Mutations in a nanobody designed against a RelE/StbE family toxin

The target was a type II toxin-antitoxin system mRNA interferase toxin of the RelE/StbE family, from the Patescibacteria group.

Target sequence, possibly one domain of the protein: MRLYFTSHFRRVFKQRCRKNQKLKIKIDRQIDLFQNNISHQSLRVHKLKGERINESAFWIEGNLRIVFVKDKQDLILTDIITHDEY

Starting nanobody, numbered sequentially along the chain: EVQLQESGGGLVQAGGSLRLSCAASGSVRNIFQMGWYRQAPGKQREVVAVINSLGETDYVDSVKGRFTISRDNAKNTVYLQMNSLKPEDTAVYYCNVESIRSSDGEEWGKGTLVTVSS

Modelled complex:
Amino acid sequence: MRLYFTSHFRRVFKQRCRKNQKLKIKIDRQIDLFQNNISHQSLRVHKLKGERINESAFWIEGNLRIVFVKDKQDLILTDIITHDEY
Amino acid sequence: EVQLQESGGGLVQAGGSLRLSCAASGSVRNIFQMGWYRQAPGKQREVVAVINSLGETDYVDSVKGRFTISRDNAKNTVYLQMNSLKPEDTAVYYCNVESIRSSDGEEWGKGTLVTVSS
């Protein structure tokens, strides 16, 4: 699976990880797990609801998740959100 | 870490063209964005062009229509084709790579000088 990042994901990643090296390390690990095994149970992958059709999310820590779209062999990371932002 | 190797700078007459290249090596996984920045004498470093992993591009207004950024993902190399060069394009041009693994979130090249004579 090829991994891609939107400009929005990049901006949110930089904002959330500013002065937060522990979060940066956890995100790096979770992305590596996701890239190697999209179905890994620790990722708690699930589809989003409503108008966010074709969007899914995987777990990072606490209530924080990464939003992605799967397009054939491509995985596109689009956002980092809290559970309350679904 | 990511290492950056820049090339293609030099002296050119106004109206001429140059092509800059920057190859990234080392820990090149999960690159968000590559780009070109420039710094003229006595000025702050400014963005020129960026390209993300999806191939989406953005340019500073002063270079739109004249400069084209492109990327070879297989080689982790970014290019800047600079056409219709003007004296105000004279600057040191820096390659930049943003990735998850970079220690400060980004890595910079050493820069390559572009001089445009009138």

All structures and effects on binding were computed with a model, not measured.

The first design combined N30L in the nanobody's CDR1 loop with L54S in CDR2. N30 had rested against target F5, and L54 against target Y4, T6 and I76. The pair was predicted to destabilize the complex severely, and no reliable binding mode emerged. Losing a polar group at position 30 or nonpolar surface at 54 could have been responsible.

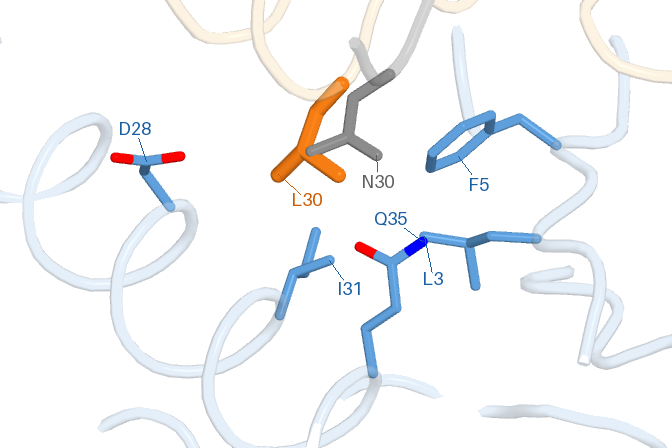
N30L near target L3, F5, D28, I31 and Q35, with the old side chain gray, the new one orange and target residues blue. Here and below, any dashes link polar atoms that lie close in one sampled model; the text counts only contacts that most of the models share.

E98W changed a CDR3 glutamate that formed salt bridges with R10 and K14 on a target helix. Strong destabilization was predicted, and the nanobody could not be placed with confidence. Tryptophan probably suited this site poorly because it brought bulk but no negative charge to the basic side chains.

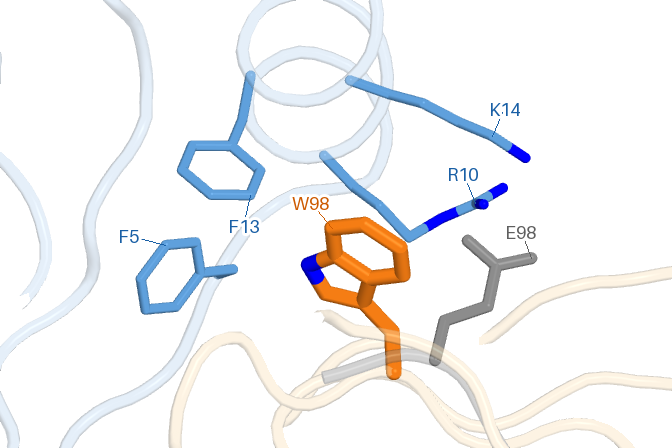
E98W beside target F5, R10, F13 and K14.

I100L altered a CDR3 residue that lay against target F5, F13 and D28. The predicted stability of the complex was essentially unchanged, and the parent sequence was kept. Leucine retained F13 and D28 while exchanging F5 for target I31, suggesting that this largely nonpolar patch could accommodate either isomer.

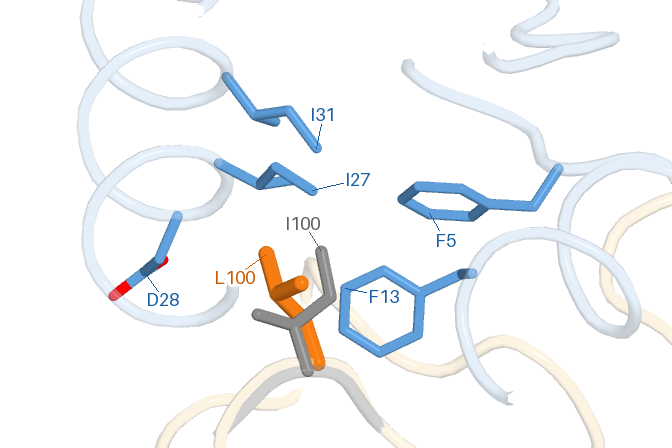
I100L among target F5, F13, I27, D28 and I31.

The next design paired Q33W in CDR1 with G105Q in CDR3. Q33 had leaned on target R10, whereas G105 only grazed target K24. Together they were predicted to destabilize the complex greatly, leaving no dependable pose. Tryptophan may have crowded R10, or the loop may have needed glycine's flexibility.

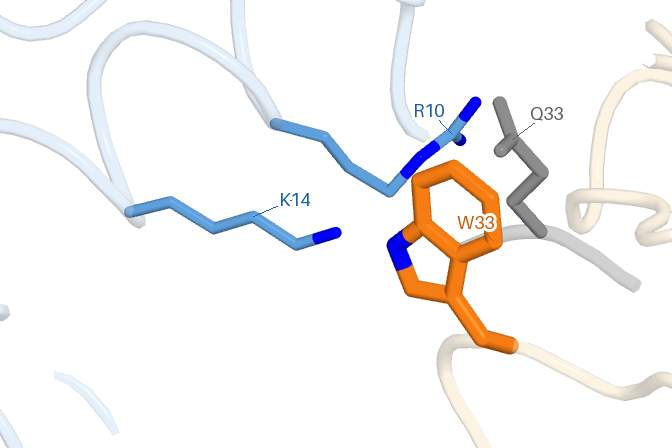
Q33W next to target R10 and K14.

E98G removed the nanobody side chain that paired with target R10 and K14. This mutation was predicted to be highly destabilizing, and the docking arrangement became uncertain. Since a tiny residue fared as poorly as a bulky one, the missing carboxylate was the likeliest common cause.

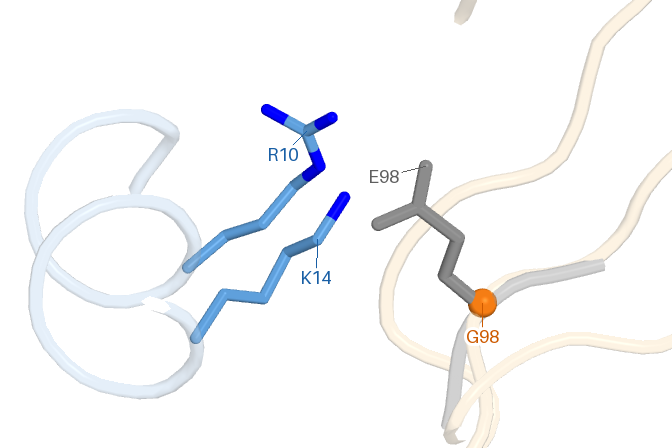
E98G overlaid on the parent's pose, with target R10 and K14.

L54I moved the branch point of the CDR2 side chain that covered target Y4, T6 and I76. The change was predicted to destabilize the complex. Isoleucine kept only the contact with Y4. Branching closer to the backbone apparently limited its reach, so hydrophobicity alone was not enough.

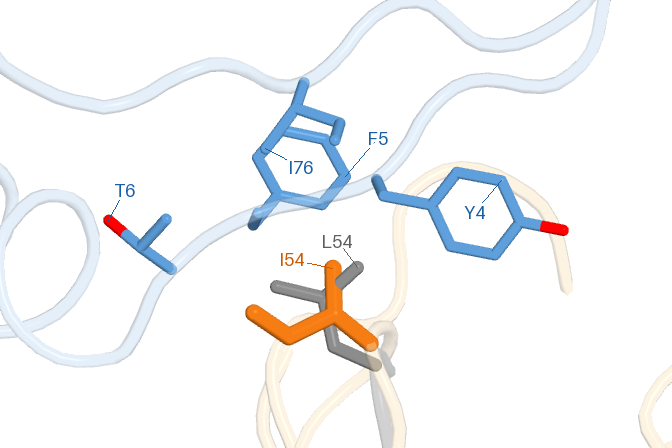
L54I beside target Y4, F5, T6 and I76.

N30Y replaced the CDR1 asparagine that touched target F5. It was predicted to stabilize the complex, and this design became the parent sequence. Tyrosine lay against target L3, F5, I31 and D32 and hydrogen-bonded to D32 and Q35. Nanobody I100 lost contact with F5 but gained a backbone hydrogen bond to target K24. A ring tipped with a hydroxyl seemed well matched to a nonpolar patch with a polar rim.

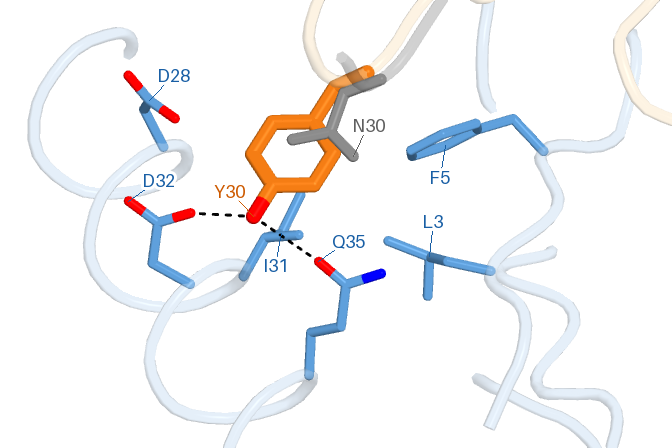
N30Y among target L3, F5, D28, I31, D32 and Q35.

S53Y enlarged a CDR2 serine that touched target Y4 and hydrogen-bonded to the backbone of F5. The model predicted a large destabilization and found no convincing complex. Serine sat close against a target strand, where an aromatic ring probably had too little room.

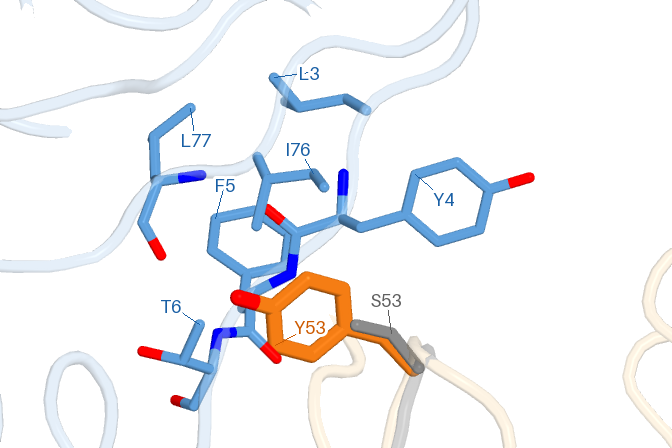
S53Y overlaid on the parent's pose, with target L3, Y4, F5, T6, I76 and L77.

S103P changed a CDR3 residue that made a backbone hydrogen bond to target K24. It was predicted neither to stabilize nor to destabilize the complex appreciably, and was not adopted. Proline merely brushed K24, which suggested that this particular hydrogen bond was dispensable.

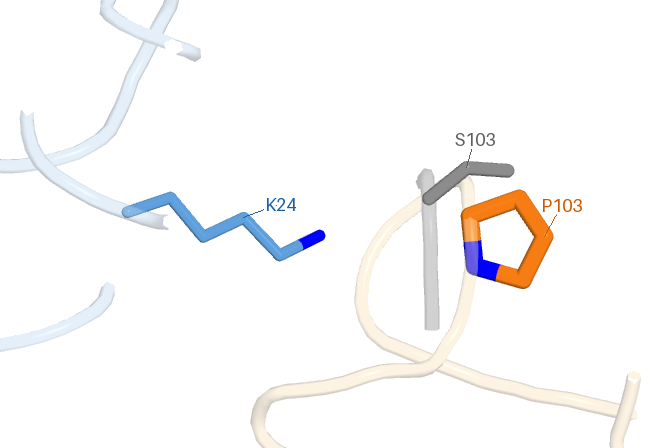
S103P near target K24.

I31P in CDR1 was then combined with S53N in CDR2. Nanobody I31 had made only marginal contact with target F5, while S53 touched Y4 and bonded to the F5 backbone. The combination was predicted to destabilize the complex greatly. Asparagine nevertheless kept serine's contacts and added a hydrogen bond to the target L3 backbone, and proline still skimmed F5. In CDR3, I100 gained contact with target I31 but lost its bond to K24, and R101 lost a salt bridge to target D32. Either mutation might have shifted the loops, outweighing the local gain.

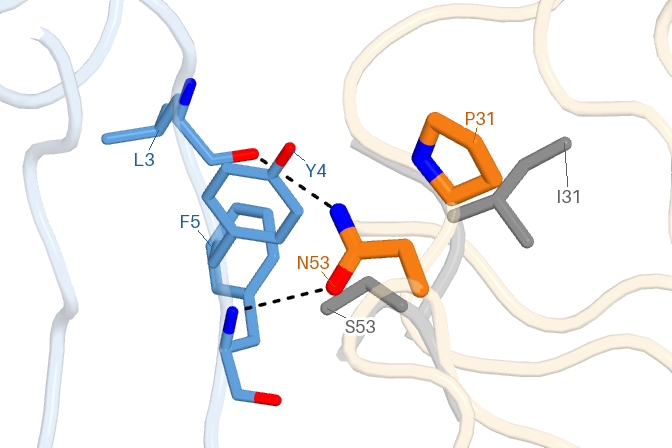
S53N and I31P beside target L3, Y4 and F5.

D104T replaced a CDR3 aspartate that had no persistent contact with the target. Predicted stability stayed about level, and the parent sequence was retained. Threonine came just within reach of target K24, and nanobody I100 regained contact with F5. The position was probably too peripheral to matter much.

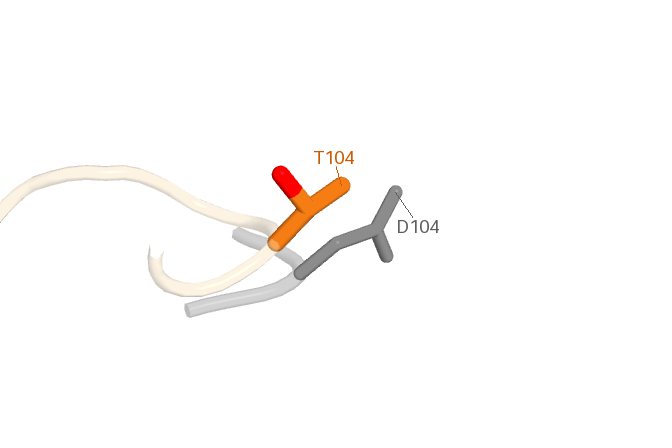
D104T, with no target residue close enough to be drawn.

L54G deleted the nanobody side chain lying over target Y4, T6 and I76. A severe destabilization was predicted, with no well-defined pose. Isoleucine had preserved part of this packing and cost less, consistent with a need for leucine's coverage, although glycine may also have loosened the loop.

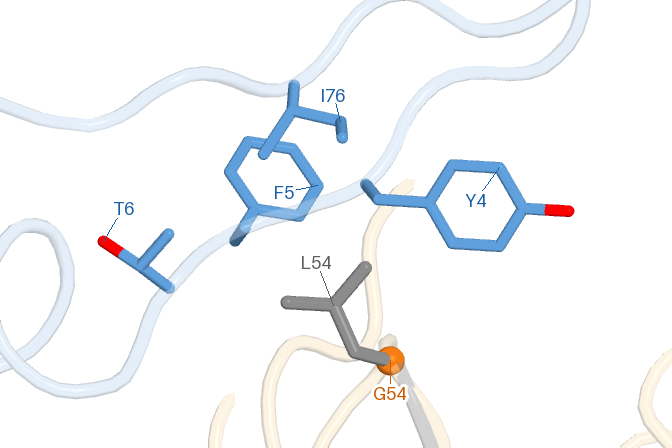
L54G overlaid on the parent's pose, with target Y4, F5, T6 and I76.

Another design joined E98Q and I100L in CDR3. E98 had paired with target R10 and K14, while I100 contacted F13 and D28 and made a backbone hydrogen bond to K24. These mutations were predicted to destabilize the complex strongly, and no trustworthy pose remained. Because I100L alone had been neutral in an earlier parent, suspicion fell on E98Q, which preserved glutamate's size but removed its charge.

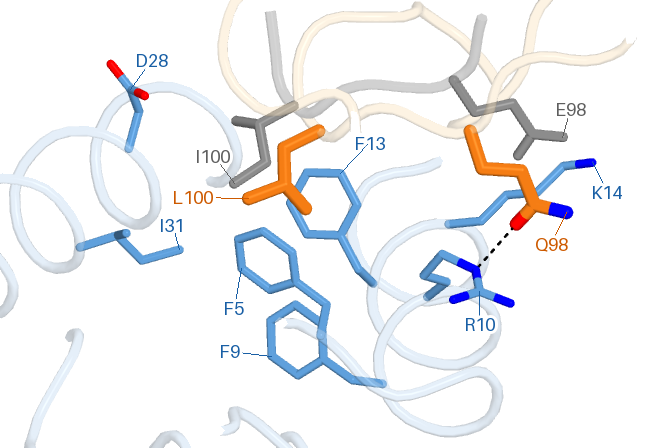
I100L and E98Q with target F5, F9, R10, F13, K14, D28 and I31.

R29K in CDR1 was tested with S102F in CDR3. R29 had formed a salt bridge with target D32, and S102 a backbone hydrogen bond with target K24. The pair was predicted to stabilize the complex, and both mutations entered the parent sequence. Lysine scarcely reached D32, and phenylalanine simply kept the backbone bond. Nanobody I100 recovered contact with target F5, while R101 lost its packing against D28. These contacts did not explain the gain, and neither mutation could be credited alone.

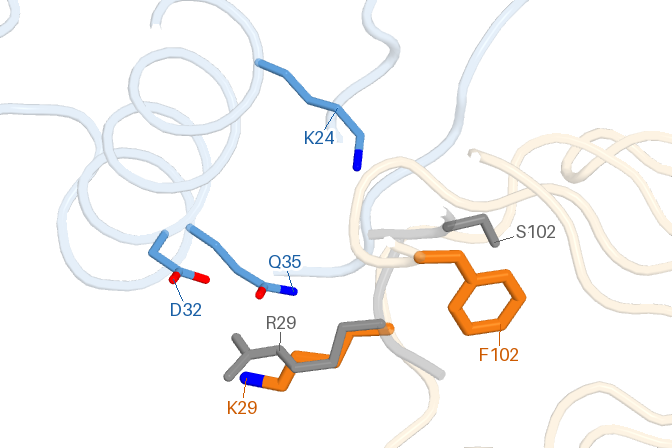
R29K and S102F near target K24, D32 and Q35.

S53W put tryptophan in place of the nanobody serine that touched target Y4 and bonded to the F5 backbone. The complex was predicted to be greatly destabilized, and its geometry could not be settled. As with tyrosine, the likely problem was too much bulk against the strand.

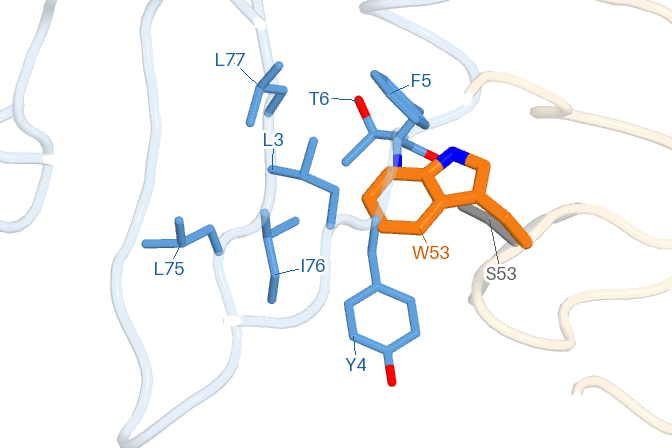
S53W overlaid on the parent's pose, with target L3, Y4, F5, T6, L75, I76 and L77.

F32L changed the CDR1 residue nestled among target F5, F9, R10 and F13. This mutation was predicted to stabilize the complex and was carried into the parent sequence. Leucine kept all those contacts. Elsewhere in the nanobody, Q33 gained a hydrogen bond to target R10, E98 added packing against K14, and I100 reached F9. The smaller side chain may have let its neighbors settle closer while still filling the aromatic patch.

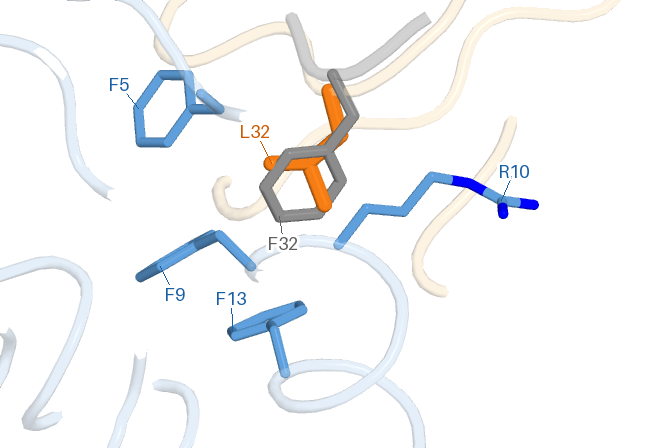
F32L among target F5, F9, R10 and F13.

Y30R was next combined with the reversion F102S. Nanobody Y30 had covered target L3, F5, I31 and D32 and hydrogen-bonded to D32 and Q35, while F102 bonded through its backbone to K24. Destabilization of the complex was predicted. Arginine formed salt bridges with target D28 and D32 and kept F5, I31 and Q35, but lost L3. Serine preserved the K24 bond. Nanobody S103 gained a backbone bond to K24 and E106 a salt bridge to K14, whereas I100 lost its K24 bond and R101 its bridge to D32. Arginine may have competed with R101, though the reversion could also have contributed.

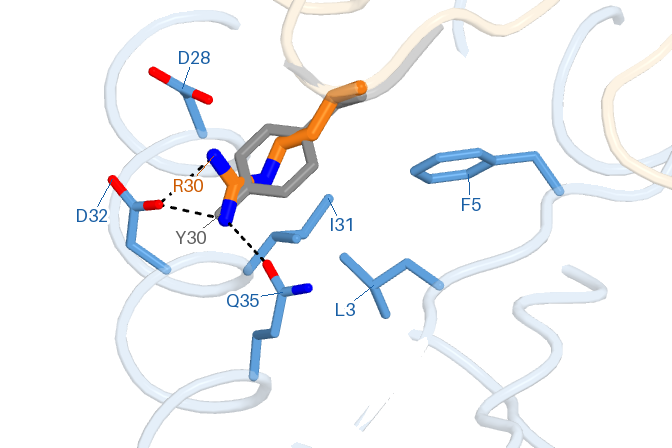
Y30R among target L3, F5, D28, I31, D32 and Q35.

Y30V shortened the same CDR1 residue, which spanned the target surface from L3 and F5 to D32 and Q35. It was predicted to destabilize the complex by a wide margin. Valine touched only F5, and nanobody R101 again lost its salt bridge to D32. Tyrosine's reach and hydrogen bonding thus appeared to supply what a small hydrophobic group could not.

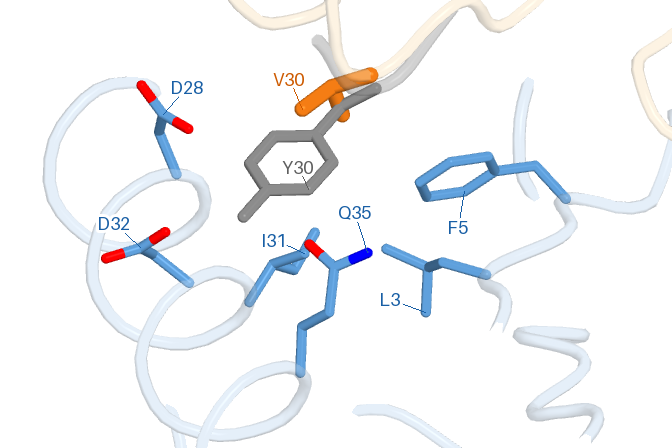
Y30V among target L3, F5, D28, I31, D32 and Q35.

S103Y enlarged a CDR3 serine that by then only skirted target Q21 and K24. The prediction showed no meaningful change in stability, so the parent sequence stood. Tyrosine rested against Q21 and made a backbone hydrogen bond to it, but contacts at this edge evidently added little.

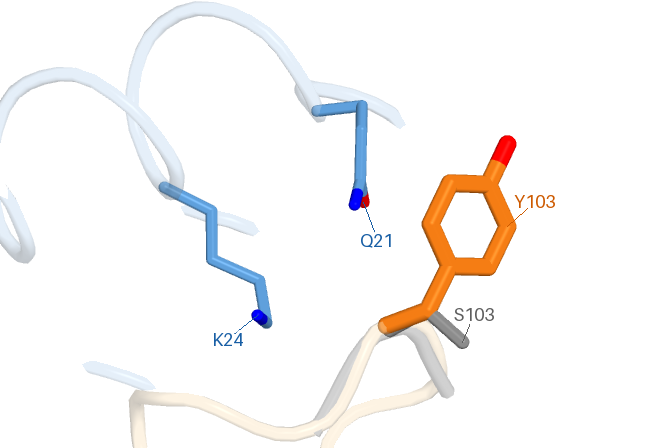
S103Y beside target Q21 and K24.

The best design overall carried R29K, N30Y, F32L and S102F, which together were predicted to stabilize the complex greatly relative to the start, with a confidently modelled interface.

Final sequence: EVQLQESGGGLVQAGGSLRLSCAASGSVKYILQMGWYRQAPGKQREVVAVINSLGETDYVDSVKGRFTISRDNAKNTVYLQMNSLKPEDTAVYYCNVESIRFSDGEEWGKGTLVTVSS

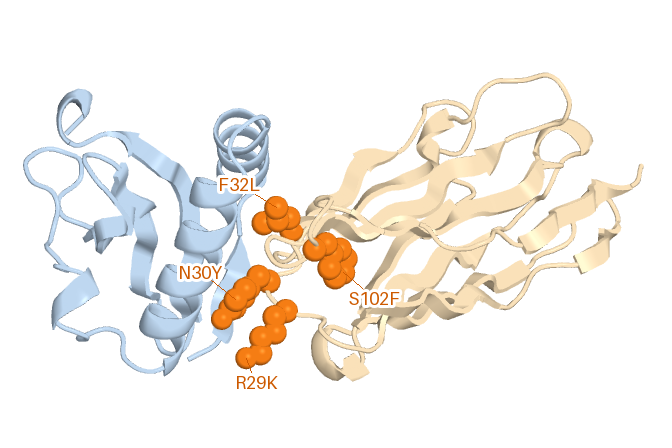
The final complex, with the target pale blue, the nanobody pale orange and side chains that differ from the start as orange spheres.

The predictions favored a binder that covered the target's nonpolar patch around F5, F9 and F13 while satisfying the polar residues at its rim. In the nanobody, this meant leucine rather than phenylalanine at 32, isoleucine or leucine at 100, and tyrosine at 30 to reach from target L3 to D32 and Q35. Along the target's Y4 strand, they favored a small serine at 53 and leucine at 54, with nanobody N52 bonding to target S7. Glutamate at 98 answered target R10 and K14, aided by Q33 at R10, while nanobody R101 paired with target D28 and D32.

The predictions argued against removing the charge at nanobody position 98, placing large rings at 53, shrinking or rebranching L54, and replacing Y30 with a short hydrophobic residue. Positions 103 and 104 tolerated the changes tried without benefit, and added hydrogen bonds or salt bridges were no assurance of a more stable predicted complex.